# Antibody recognition of the LWR-salt protein

The target is the LWR-salt protein, or possibly one domain of it. The site considered here combines helices, strands and loops, and the binder is an antibody Fv.

Target sequence: MNARYVFGVRLRLEPDRSDVSVEPATVETTISIEAPEPGADGWRFFRNTLWHGELSDHEYGCRLAEDWLERSGEIEAVDFRELRADEAYVEALKTEIAADLEAFNAETVTEALSKYLGSSIRVE

Starting design: VH: QVQLVQSGAEVKKPGSSVKVSCKASGYTLLKADLSWVRQAPGQGLEYLGIIFIFDEQANYNEKFKGRVTITADKSTSTAYMELSSLRSEDTAVYYCAREGEITGGGGGSADVWGQGTMVTVSS VL: DVVMTQSPLSLPVTLGQPASISCRSSQSFLDDKGFIYLYWFQQRPGQSPRRLIYEDSRRLSGVPDRFSGSGSGTDFTLKISRVEAEDVGVYYCMQSNFKGGTFGQGTKLEIK

Predicted complex (target, then binder):
């Protein structure tokens, strides 16, 4: 079973040569981060990081992108796009959430998923 | 392709019960929550309830005073809505609807609605 | 007990002109972080309903960009920038809290 968190990242590229009159470029790219298997260490990433399919803290999101890209100070914006997952992963995720709904402050699996991931799960 | 196929039209007497079925094509549909909505002739939409498949839990609109029961049978990929103590004002088209593949894959998911089941309550 | 009130209930519009439908709730939908659980549905004559807008302003796939949703707190609006013949039908707002939902009365859009 496979899943990835997909983020959009906007980078501001500054020219290395200050004697060249070039407009600062912005580059938009995507980052795919492997999602831990449900129940494994770090599997609750979405609970801690997302709210209704968006990063809950923009500054923290930028720091995550800096760590993922091994770049500092160049991240202009980060947005969450989707959790891209196969059916087996989604089934396992629901099972683990159902086993501990209290940790998600939710009464149903649907509430938990929607509250943190919104409509951002893409099944492939 | 996912489809919801509902049972046929019914004519009922007041005080009786009706049970409408909603059969999903394929197993993946009953991994999604199913809602029931009705529409009286010439009237608007009215929410009846939802079944949360993974939790095996149903929630209901309080208006129906415990007259509605929503269930699902995973082995046949079929959901049911039963309305008891029927009254003439229960005459309506009853729809089942899926709320998206998983929890509303909004950007790429399509709504899936059944074709509707006409229930007529008359003496 | 949430009550959803739409206005107008009947909306005759000239082809190509904008249309605006209001929806007011008796209670705020906002969760702990200000999230809004509001949907807009379209029902064309003789058809099952279809969802157009989720989360107040986000269009489902295949919904034309002439449809837009907005609002905050208790007041919400669906706008059609340029009405086309295929837009004839009844429009419903609905709030949801994952335990249930409540529809507005519907707004019938007709071509003059």
């Amino acid at each position: 079973m496979n899943a990835r968190y997909v983020f959009g990242v906007r980078l501001r590229l500054e020219p290395d040569r200050s004697d060249v009159s070039v407009e600062p470029a912005t580059v938009e790219t995507t980052i795919s981060i492997e999602a831990p298997e449900p129940g494994a260490d770090g599997w609750r990433f979405f609970r801690n990081t997302l709210w209704h399919g968006e990063l809950s803290d923009h500054e923290y999101g930028c720091r995550l992108a800096e760590d993922w890209l091994e770049r500092s100070g160049e991240i202009e914006a980060v947005d969450f796009r989707e959790l891209r997952a196969d059916e087996a992963y989604v089934e396992a995720l629901k099972t683990e959430i159902a086993a501990d709904l209290e940790a998600f402050n939710a009464e149903t699996v649907t509430e938990a998923l929607s509250k943190y991931l919104g409509s951002s799960i893409r099944v492939e | 392709q996912v489809q919801l196929v509902q049972s046929g039209a019914e004519v009922k007497k007041p005080g009786s019960s009706v049970k409408v079925s909603c059969k999903a094509s394929g197993y993946t549909l009953l991994k999604a929550d199913l809602s029931w909505v009705r529409q009286a002739p010439g009237q608007g939409l009215e929410y009846l309830g939802i079944i949360f498949i993974f939790d095996e839990q149903a929630n209901y609109n309080e208006k129906f005073k415990g007259r509605v029961t929503i269930t699902a049978d995973k082995s046949t990929s079929t959901a049911y809505m039963e309305l008891s103590s029927l009254r003439s004002e229960d005459t309506a088209v009853y729809y089942c609807a899926r709320e998206g593949e998983i929890t509303g894959g909004g950007g790429g998911s399509a709504d899936v609605w059944g074709q509707g089941t006409m229930v007529t309550v008359s003496s | 007990d949430v009550v959803m009130t739409q206005s107008p209930l009947s909306l005759p519009v000239t082809l190509g002109q904008p249309a605006s439908i209001s929806c007011r709730s008796s209670q705020s939908f906002l969760d702990d972080k200000g999230f809004i659980y509001l949907y807009w549905f379209q029902q064309r004559p003789g058809q099952s309903p279809r969802r157009l807008i989720y989360e107040d302003s986000r269009r489902l796939s295949g919904v034309p960009d002439r449809f837009s949703g907005s609002g905050s707190g208790t007041d919400f609006t669906l706008k059609i920038s340029r009405v086309e013949a295929e837009d004839v039908g009844v429009y419903y707002c609905m709030q949801s809290n994952f335990k249930g939902g409540t529809f507005g009365q519907g707004t019938k859009l007709e071509i003059k």

All structures and outcomes are computed by a predictive model, and none is measured. Numbering is sequential along each chain. Binder residues are labelled heavy-chain or light-chain; all others belong to the target.

## The binding loops of both chains

The starting design has no reliable pose, so its contacts are unknown. The first candidate is heavy-chain D33→Y + light-chain K33→M + light-chain Y37→Q. Relative to the start, it is predicted to bind worse and is dropped. Its pose is too uncertain to suggest why.

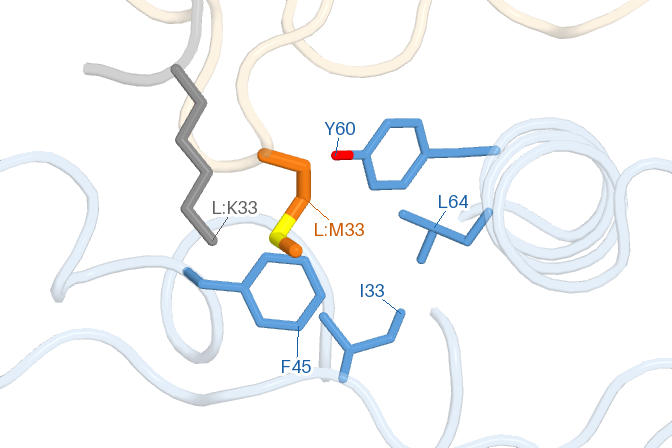
Light-chain K33→M near target I33, F45, Y60 and L64, with the old binder overlaid on the new pose (old side chain gray, new orange, target blue). Dashes in these pictures mark polar contacts in a single prediction; the description keeps to bonds found in a majority of the models.

Heavy-chain D33→I + heavy-chain F52→Y is predicted to weaken binding, and the start remains the running best. No dependable contacts explain the loss.

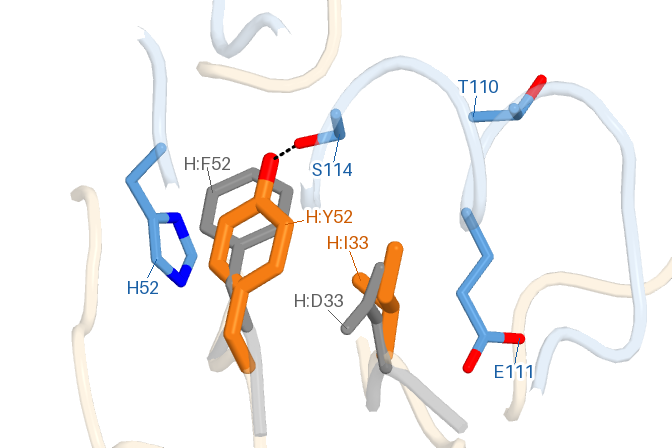
Heavy-chain D33→I + F52→Y, overlaid in the new pose near target H52, T110, E111 and S114.

Heavy-chain D33→S + heavy-chain D55→R + light-chain R58→A is set against the running best, and its modelled binding is inferior. The pose stays unresolved. All three candidates so far remove heavy-chain D33, which may therefore matter, but none isolates it.

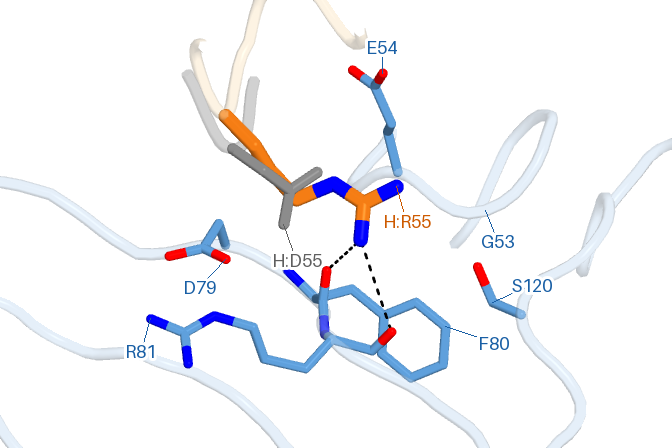
Heavy-chain D55→R, overlaid in the new pose near target E54, D79 and R81.

Heavy-chain F52→L + light-chain D31→V + light-chain E55→N lowers predicted affinity and is set aside, again without an interpretable pose.

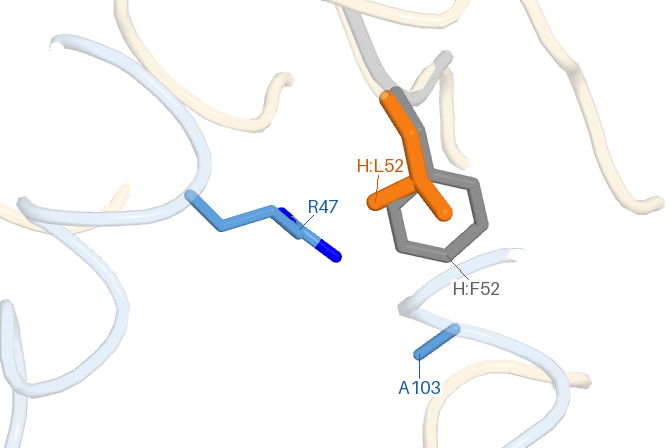
Heavy-chain F52→L, overlaid in the new pose near target R47 and A103.

For heavy-chain F54→W + heavy-chain G105→L, computed affinity is about flat. The added bulk does not settle the pose, and the start is retained.

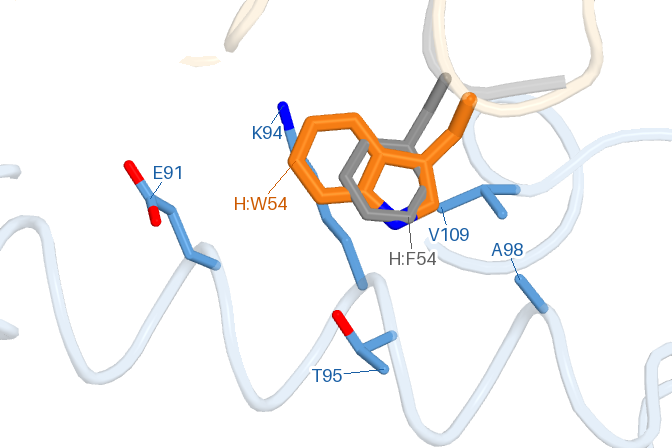
Heavy-chain F54→W near target E91, K94, T95, A98 and V109.

Relative to the running best, heavy-chain K31→L + heavy-chain I102→Y + light-chain L30→D is predicted to bind better, and all three changes carry forward. A defined pose emerges: heavy-chain L31 rests against helical E87, V90 and E91, and heavy-chain Y102 against strand residues I121 and V123. Light-chain D30 makes no consistent contact. The heavy-chain pair plausibly anchors the antibody by covering nonpolar surface, although the contributions are not separated.

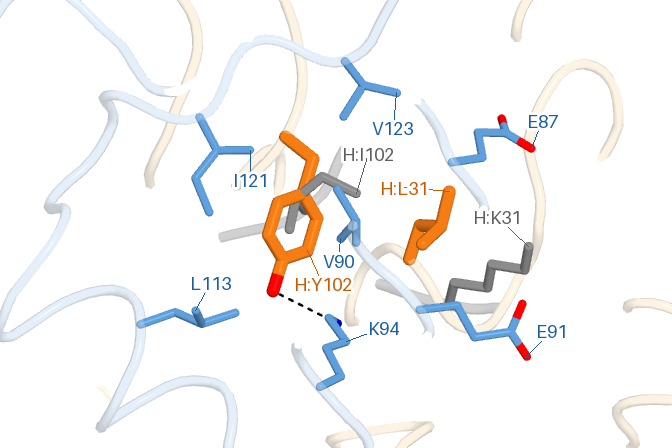
Heavy-chain K31→L + I102→Y near target E87, V90, E91, I121 and V123.

## The loop base and helix-facing residues

Heavy-chain S109→D replaces a serine with no persistent target contact. It is predicted to weaken binding greatly and is discarded. The pose becomes uncertain again. Direct contacts offer no explanation, but a charge here may disturb the third heavy-chain loop.

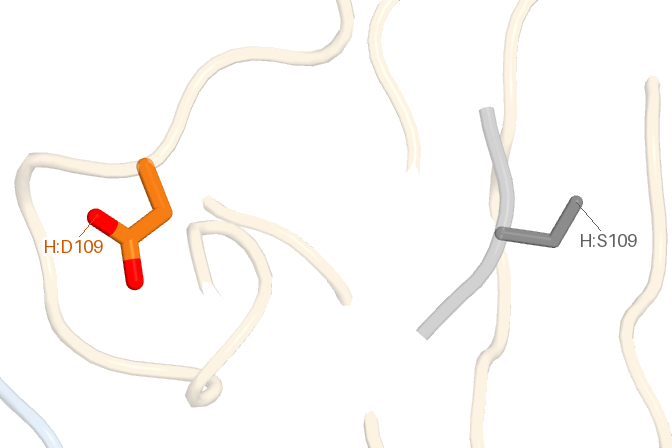
Heavy-chain S109→D, overlaid on the earlier pose, with no target residue close enough to draw.

Heavy-chain T28→V + heavy-chain F54→I + light-chain E55→K replaces, respectively, a hydrogen-bond partner of E87, a ring against K94, T95, A98 and V109, and a hydrogen-bond partner of S119. Its modelled binding is inferior to that of the running best. The antibody docks differently: heavy-chain V28 grazes E14 and D16, heavy-chain I54 meets target I31, I33, W68 and L69, and light-chain K55 approaches the similarly charged R81. Lost hydrogen bonds and repulsion may contribute, but the new pose obscures individual effects.

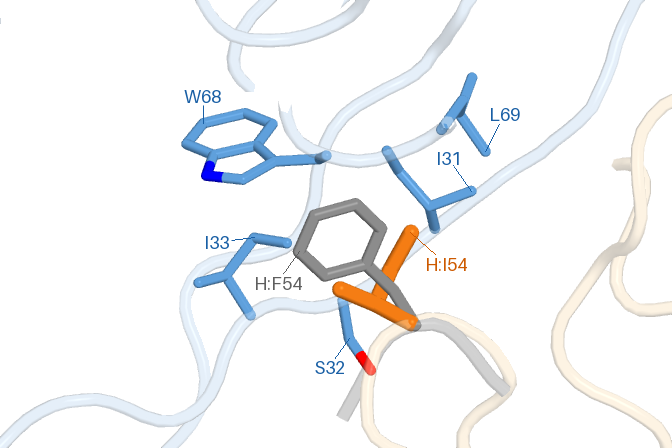
Heavy-chain F54→I, overlaid in the new pose near target I31, I33, W68 and L69.

## The third heavy-chain loop and the target strands

Heavy-chain T103→L + heavy-chain G104→R replaces a threonine that brushes I121 and a glycine without a stable contact. Predicted affinity improves greatly, making this the running best. Heavy-chain L103 sits against I121. Heavy-chain R104 forms a salt bridge with E82, lies against E82 and R122, hydrogen-bonds to the R81 backbone, and pairs its own backbone with that of I121. Heavy-chain E101 also gains a backbone hydrogen bond to S119, and heavy-chain Y102 reaches T110. Together the changes appear to fasten the loop along the strands.

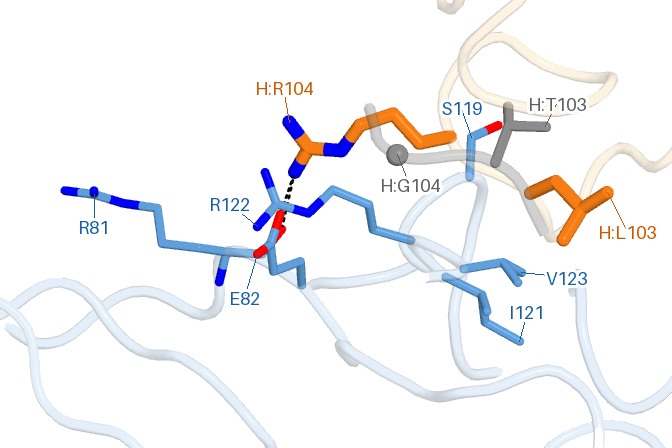
Heavy-chain T103→L + G104→R, overlaid in the new pose near target R81, E82, I121 and R122.

Heavy-chain L103→S + heavy-chain R104→K exchanges the same residues, which contact R81, E82, I121 and R122. Computed affinity falls sharply, so leucine and arginine stay. Heavy-chain S103 hydrogen-bonds to E82 and touches R122, while heavy-chain K104 turns to the G53 backbone. Heavy-chain E101 loses S119 and heavy-chain Y102 loses K94, although heavy-chain F54 gains A98 and light-chain K99 gains a salt bridge with E107. Positive charge alone seems insufficient to preserve the loop's arrangement.

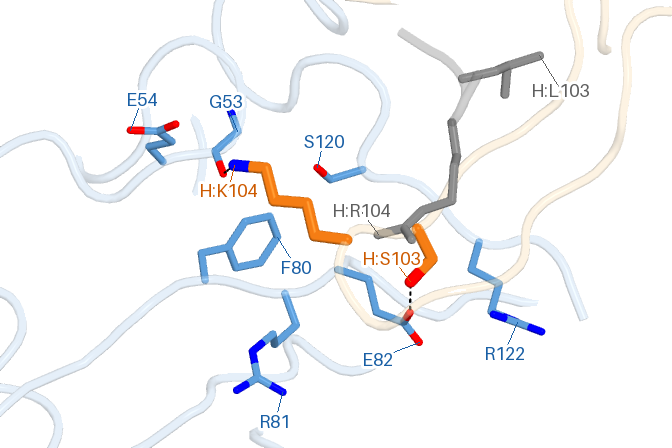
Heavy-chain L103→S + R104→K, overlaid in the new pose near target G53, E82 and R122.

Heavy-chain E101→F replaces a glutamate whose backbone hydrogen-bonds to S119. It is expected to bind better than the running best and is kept. The ring lies against T110, and the hydrogen bond disappears. Covering the threonine's nonpolar surface, or removing a charge from the interface, likely outweighs that loss.

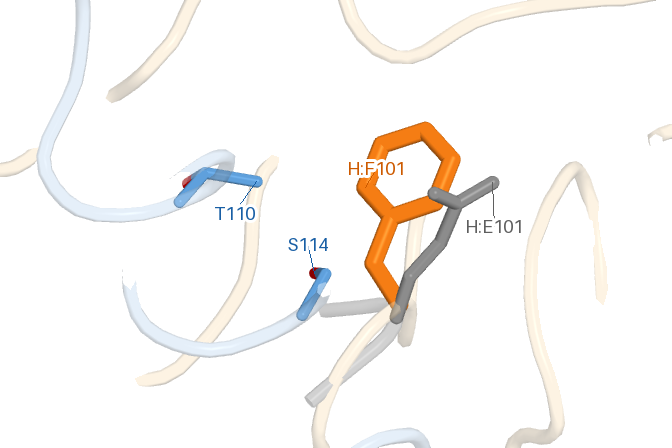
Heavy-chain E101→F near target T110 and S114.

Heavy-chain T28→N + heavy-chain F54→Y + heavy-chain L103→I alters the hydrogen-bond partner of E87, the ring against K94, T95 and V109, and a leucine now only skimming S119, S120, I121 and V123. It is predicted to leave binding about as it is and is not adopted. The asparagine retains the E87 bond, the tyrosine contacts K94 and V109 and hydrogen-bonds to T95, and the isoleucine remains loosely engaged. The backbones of heavy-chain F101 and heavy-chain G107 gain bonds to S114 and S119, respectively. These conservative replacements seem to do equivalent work.

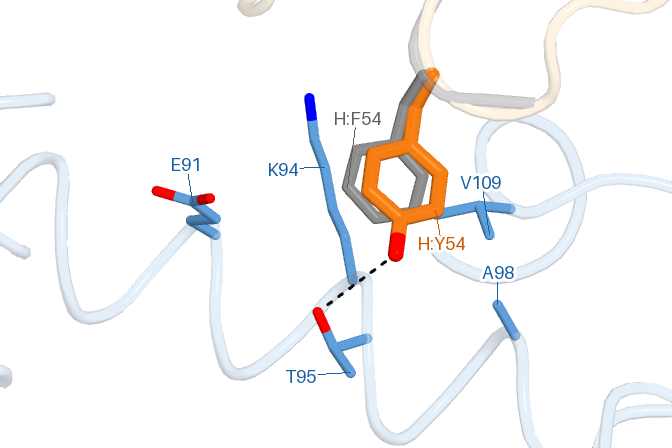
Heavy-chain F54→Y near target K94, T95, A98 and V109.

Heavy-chain R104→Y replaces the arginine that salt-bridges E82, contacts S120 and R122, and bonds to the R81 and I121 backbones. Modelled binding is essentially indistinguishable from that of the running best, which keeps arginine. Tyrosine preserves the I121 backbone pairing, lies against E82, S120 and R122, and hydrogen-bonds to R122. The salt bridge thus appears replaceable when another large, flat-ended side chain covers this surface.

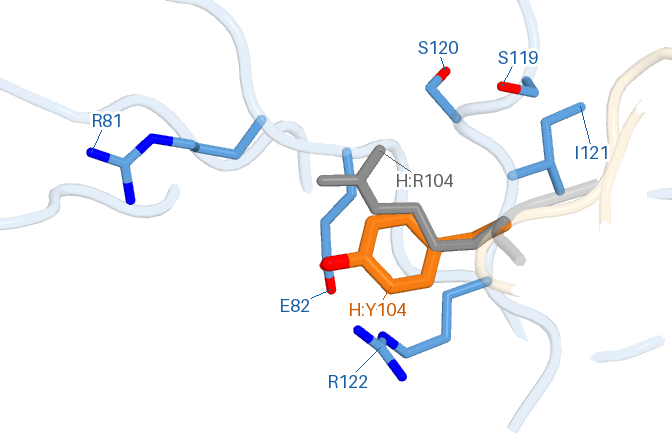
Heavy-chain R104→Y near target E82, S120, I121 and R122.

## The surface around target T110 and the light-chain edge

The next candidate is heavy-chain Y102→L + light-chain F35→L + light-chain E55→D. The tyrosine hydrogen-bonds to K94, nestles among K94, T110, L113 and I121, and pairs its backbone with S120 and I121. The phenylalanine touches H52, and the glutamate now has no regular partner. Predicted affinity drops greatly, and the changes are discarded. Heavy-chain L102 keeps the backbone pairing and contacts T110, L113 and S114, but misses K94. Light-chain L35 shifts to E111 and K115, light-chain D55 grazes H52, and heavy-chain R104 loses its packing against R122. New contacts elsewhere, including a hydrogen bond from light-chain Y37 to S114, apparently cannot compensate for the lost rings.

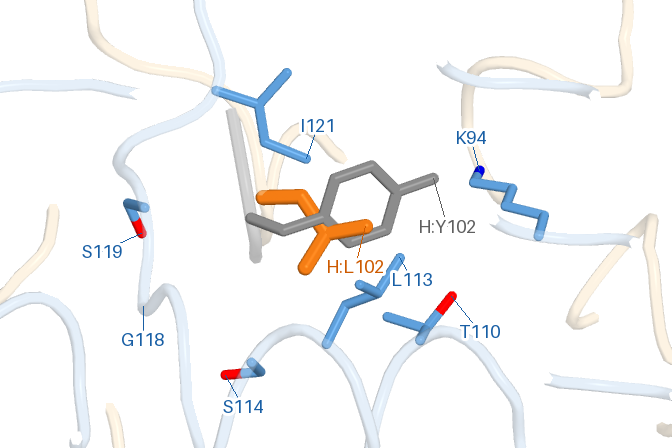
Heavy-chain Y102→L near target K94, T110, L113, S114 and I121.

Heavy-chain D55→Y + light-chain F35→K replaces an aspartate that fits against T108 and V109 and bonds to the V109 backbone, along with the ring on H52. Computed affinity is sharply down, and the running best stands. No reliable pose remains. Crowding near V109 or loss of the H52 contact could be responsible.

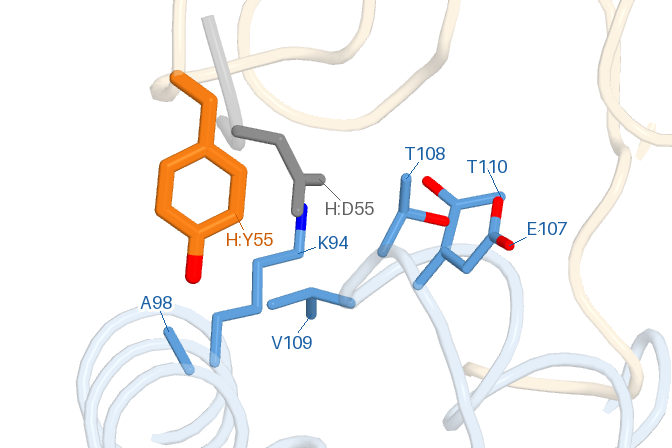
Heavy-chain D55→Y, overlaid on the earlier pose near target E107, T108, V109 and T110.

Heavy-chain Y102→G removes the side chain lying among K94, T110, L113 and I121. This candidate is expected to bind far worse than the running best, so tyrosine stays. The backbone bonds to S120 and I121 survive, and light-chain Y37 gains contact with H52. This single change suggests that backbone pairing is insufficient without the ring's packing and its hydrogen bond to K94, though glycine's flexibility may add to the cost.

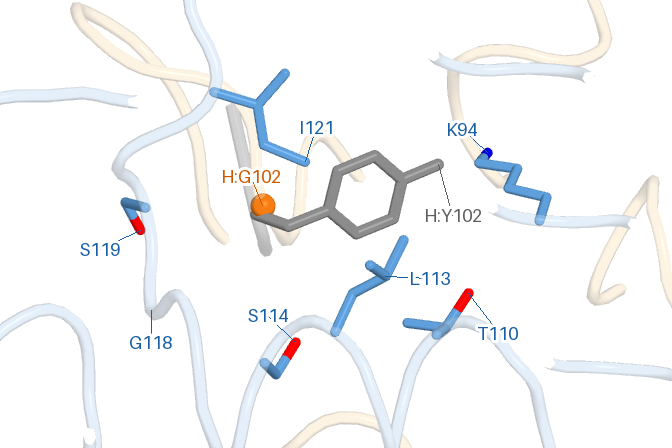
Heavy-chain Y102→G near target K94, T110, L113 and I121.

Heavy-chain F52→S + heavy-chain F101→Q + heavy-chain G105→S replaces a ring on T108 and T110, another on T110, and a glycine with no lasting contact. It is predicted to weaken binding greatly and is dropped. Neither serine engages the target consistently, and heavy-chain Q101 makes only a backbone hydrogen bond to S119. Heavy-chain T28 loses its E87 bond, and heavy-chain D55 loses its T108 contact and V109 bond, while light-chain D31 gains W51. Uncovering T110 may loosen the wider interface.

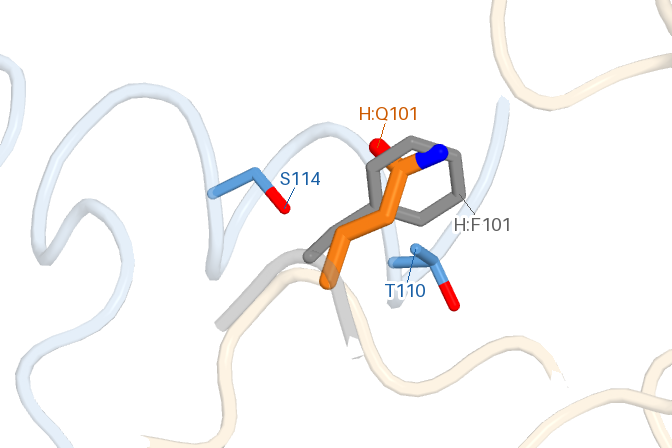
Heavy-chain F101→Q near target T110 and S114.

## The whole interface

The best design combines heavy-chain K31→L + E101→F + I102→Y + T103→L + G104→R with light-chain L30→D. It has a confidently modelled interface and is predicted to bind far better than the start.

Final design: VH: QVQLVQSGAEVKKPGSSVKVSCKASGYTLLLADLSWVRQAPGQGLEYLGIIFIFDEQANYNEKFKGRVTITADKSTSTAYMELSSLRSEDTAVYYCAREGFYLRGGGGSADVWGQGTMVTVSS VL: DVVMTQSPLSLPVTLGQPASISCRSSQSFDDDKGFIYLYWFQQRPGQSPRRLIYEDSRRLSGVPDRFSGSGSGTDFTLKISRVEAEDVGVYYCMQSNFKGGTFGQGTKLEIK

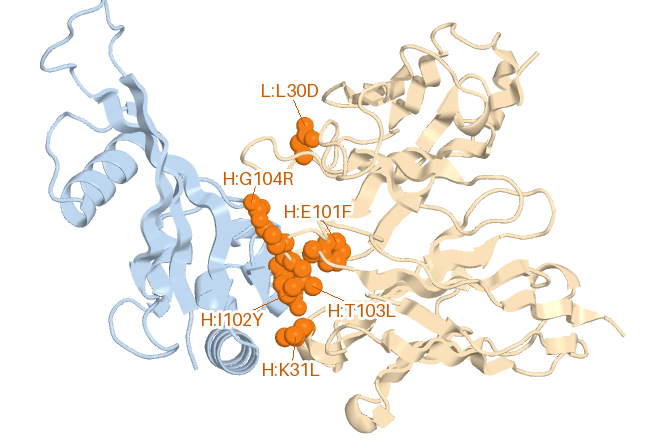
The final complex, with the target pale blue, the binder pale orange and side chains that differ from the start as orange spheres.

The predictions favor a third heavy-chain loop that pairs its backbone with target S120 and I121 and covers the adjacent surface with large side chains. Single changes give the clearest support to heavy-chain Y102, spanning K94 to I121, and heavy-chain F101 on T110. Heavy-chain position 104 accepts arginine or tyrosine over E82 and R122, and position 103 appears to tolerate leucine or isoleucine.

Support for the surrounding positions comes from combined changes and modelled contacts. On the heavy chain, these favor a small hydrogen-bonding residue at 28 for E87, leucines at 30 and 31 against the helix, phenylalanine at 52 over T108 and T110, phenylalanine or tyrosine at 54 against K94 and V109, and aspartates at 33 and 55 for T110 and the V109 backbone. Light-chain F35 on H52, light-chain F98 on E111 and S114, and light-chain K99 paired with E107 complete the interface.

The predictions argue against shrinking the aromatic residues around T110, placing aspartate at heavy-chain 109, or relying on positive charge alone to hold the target strands.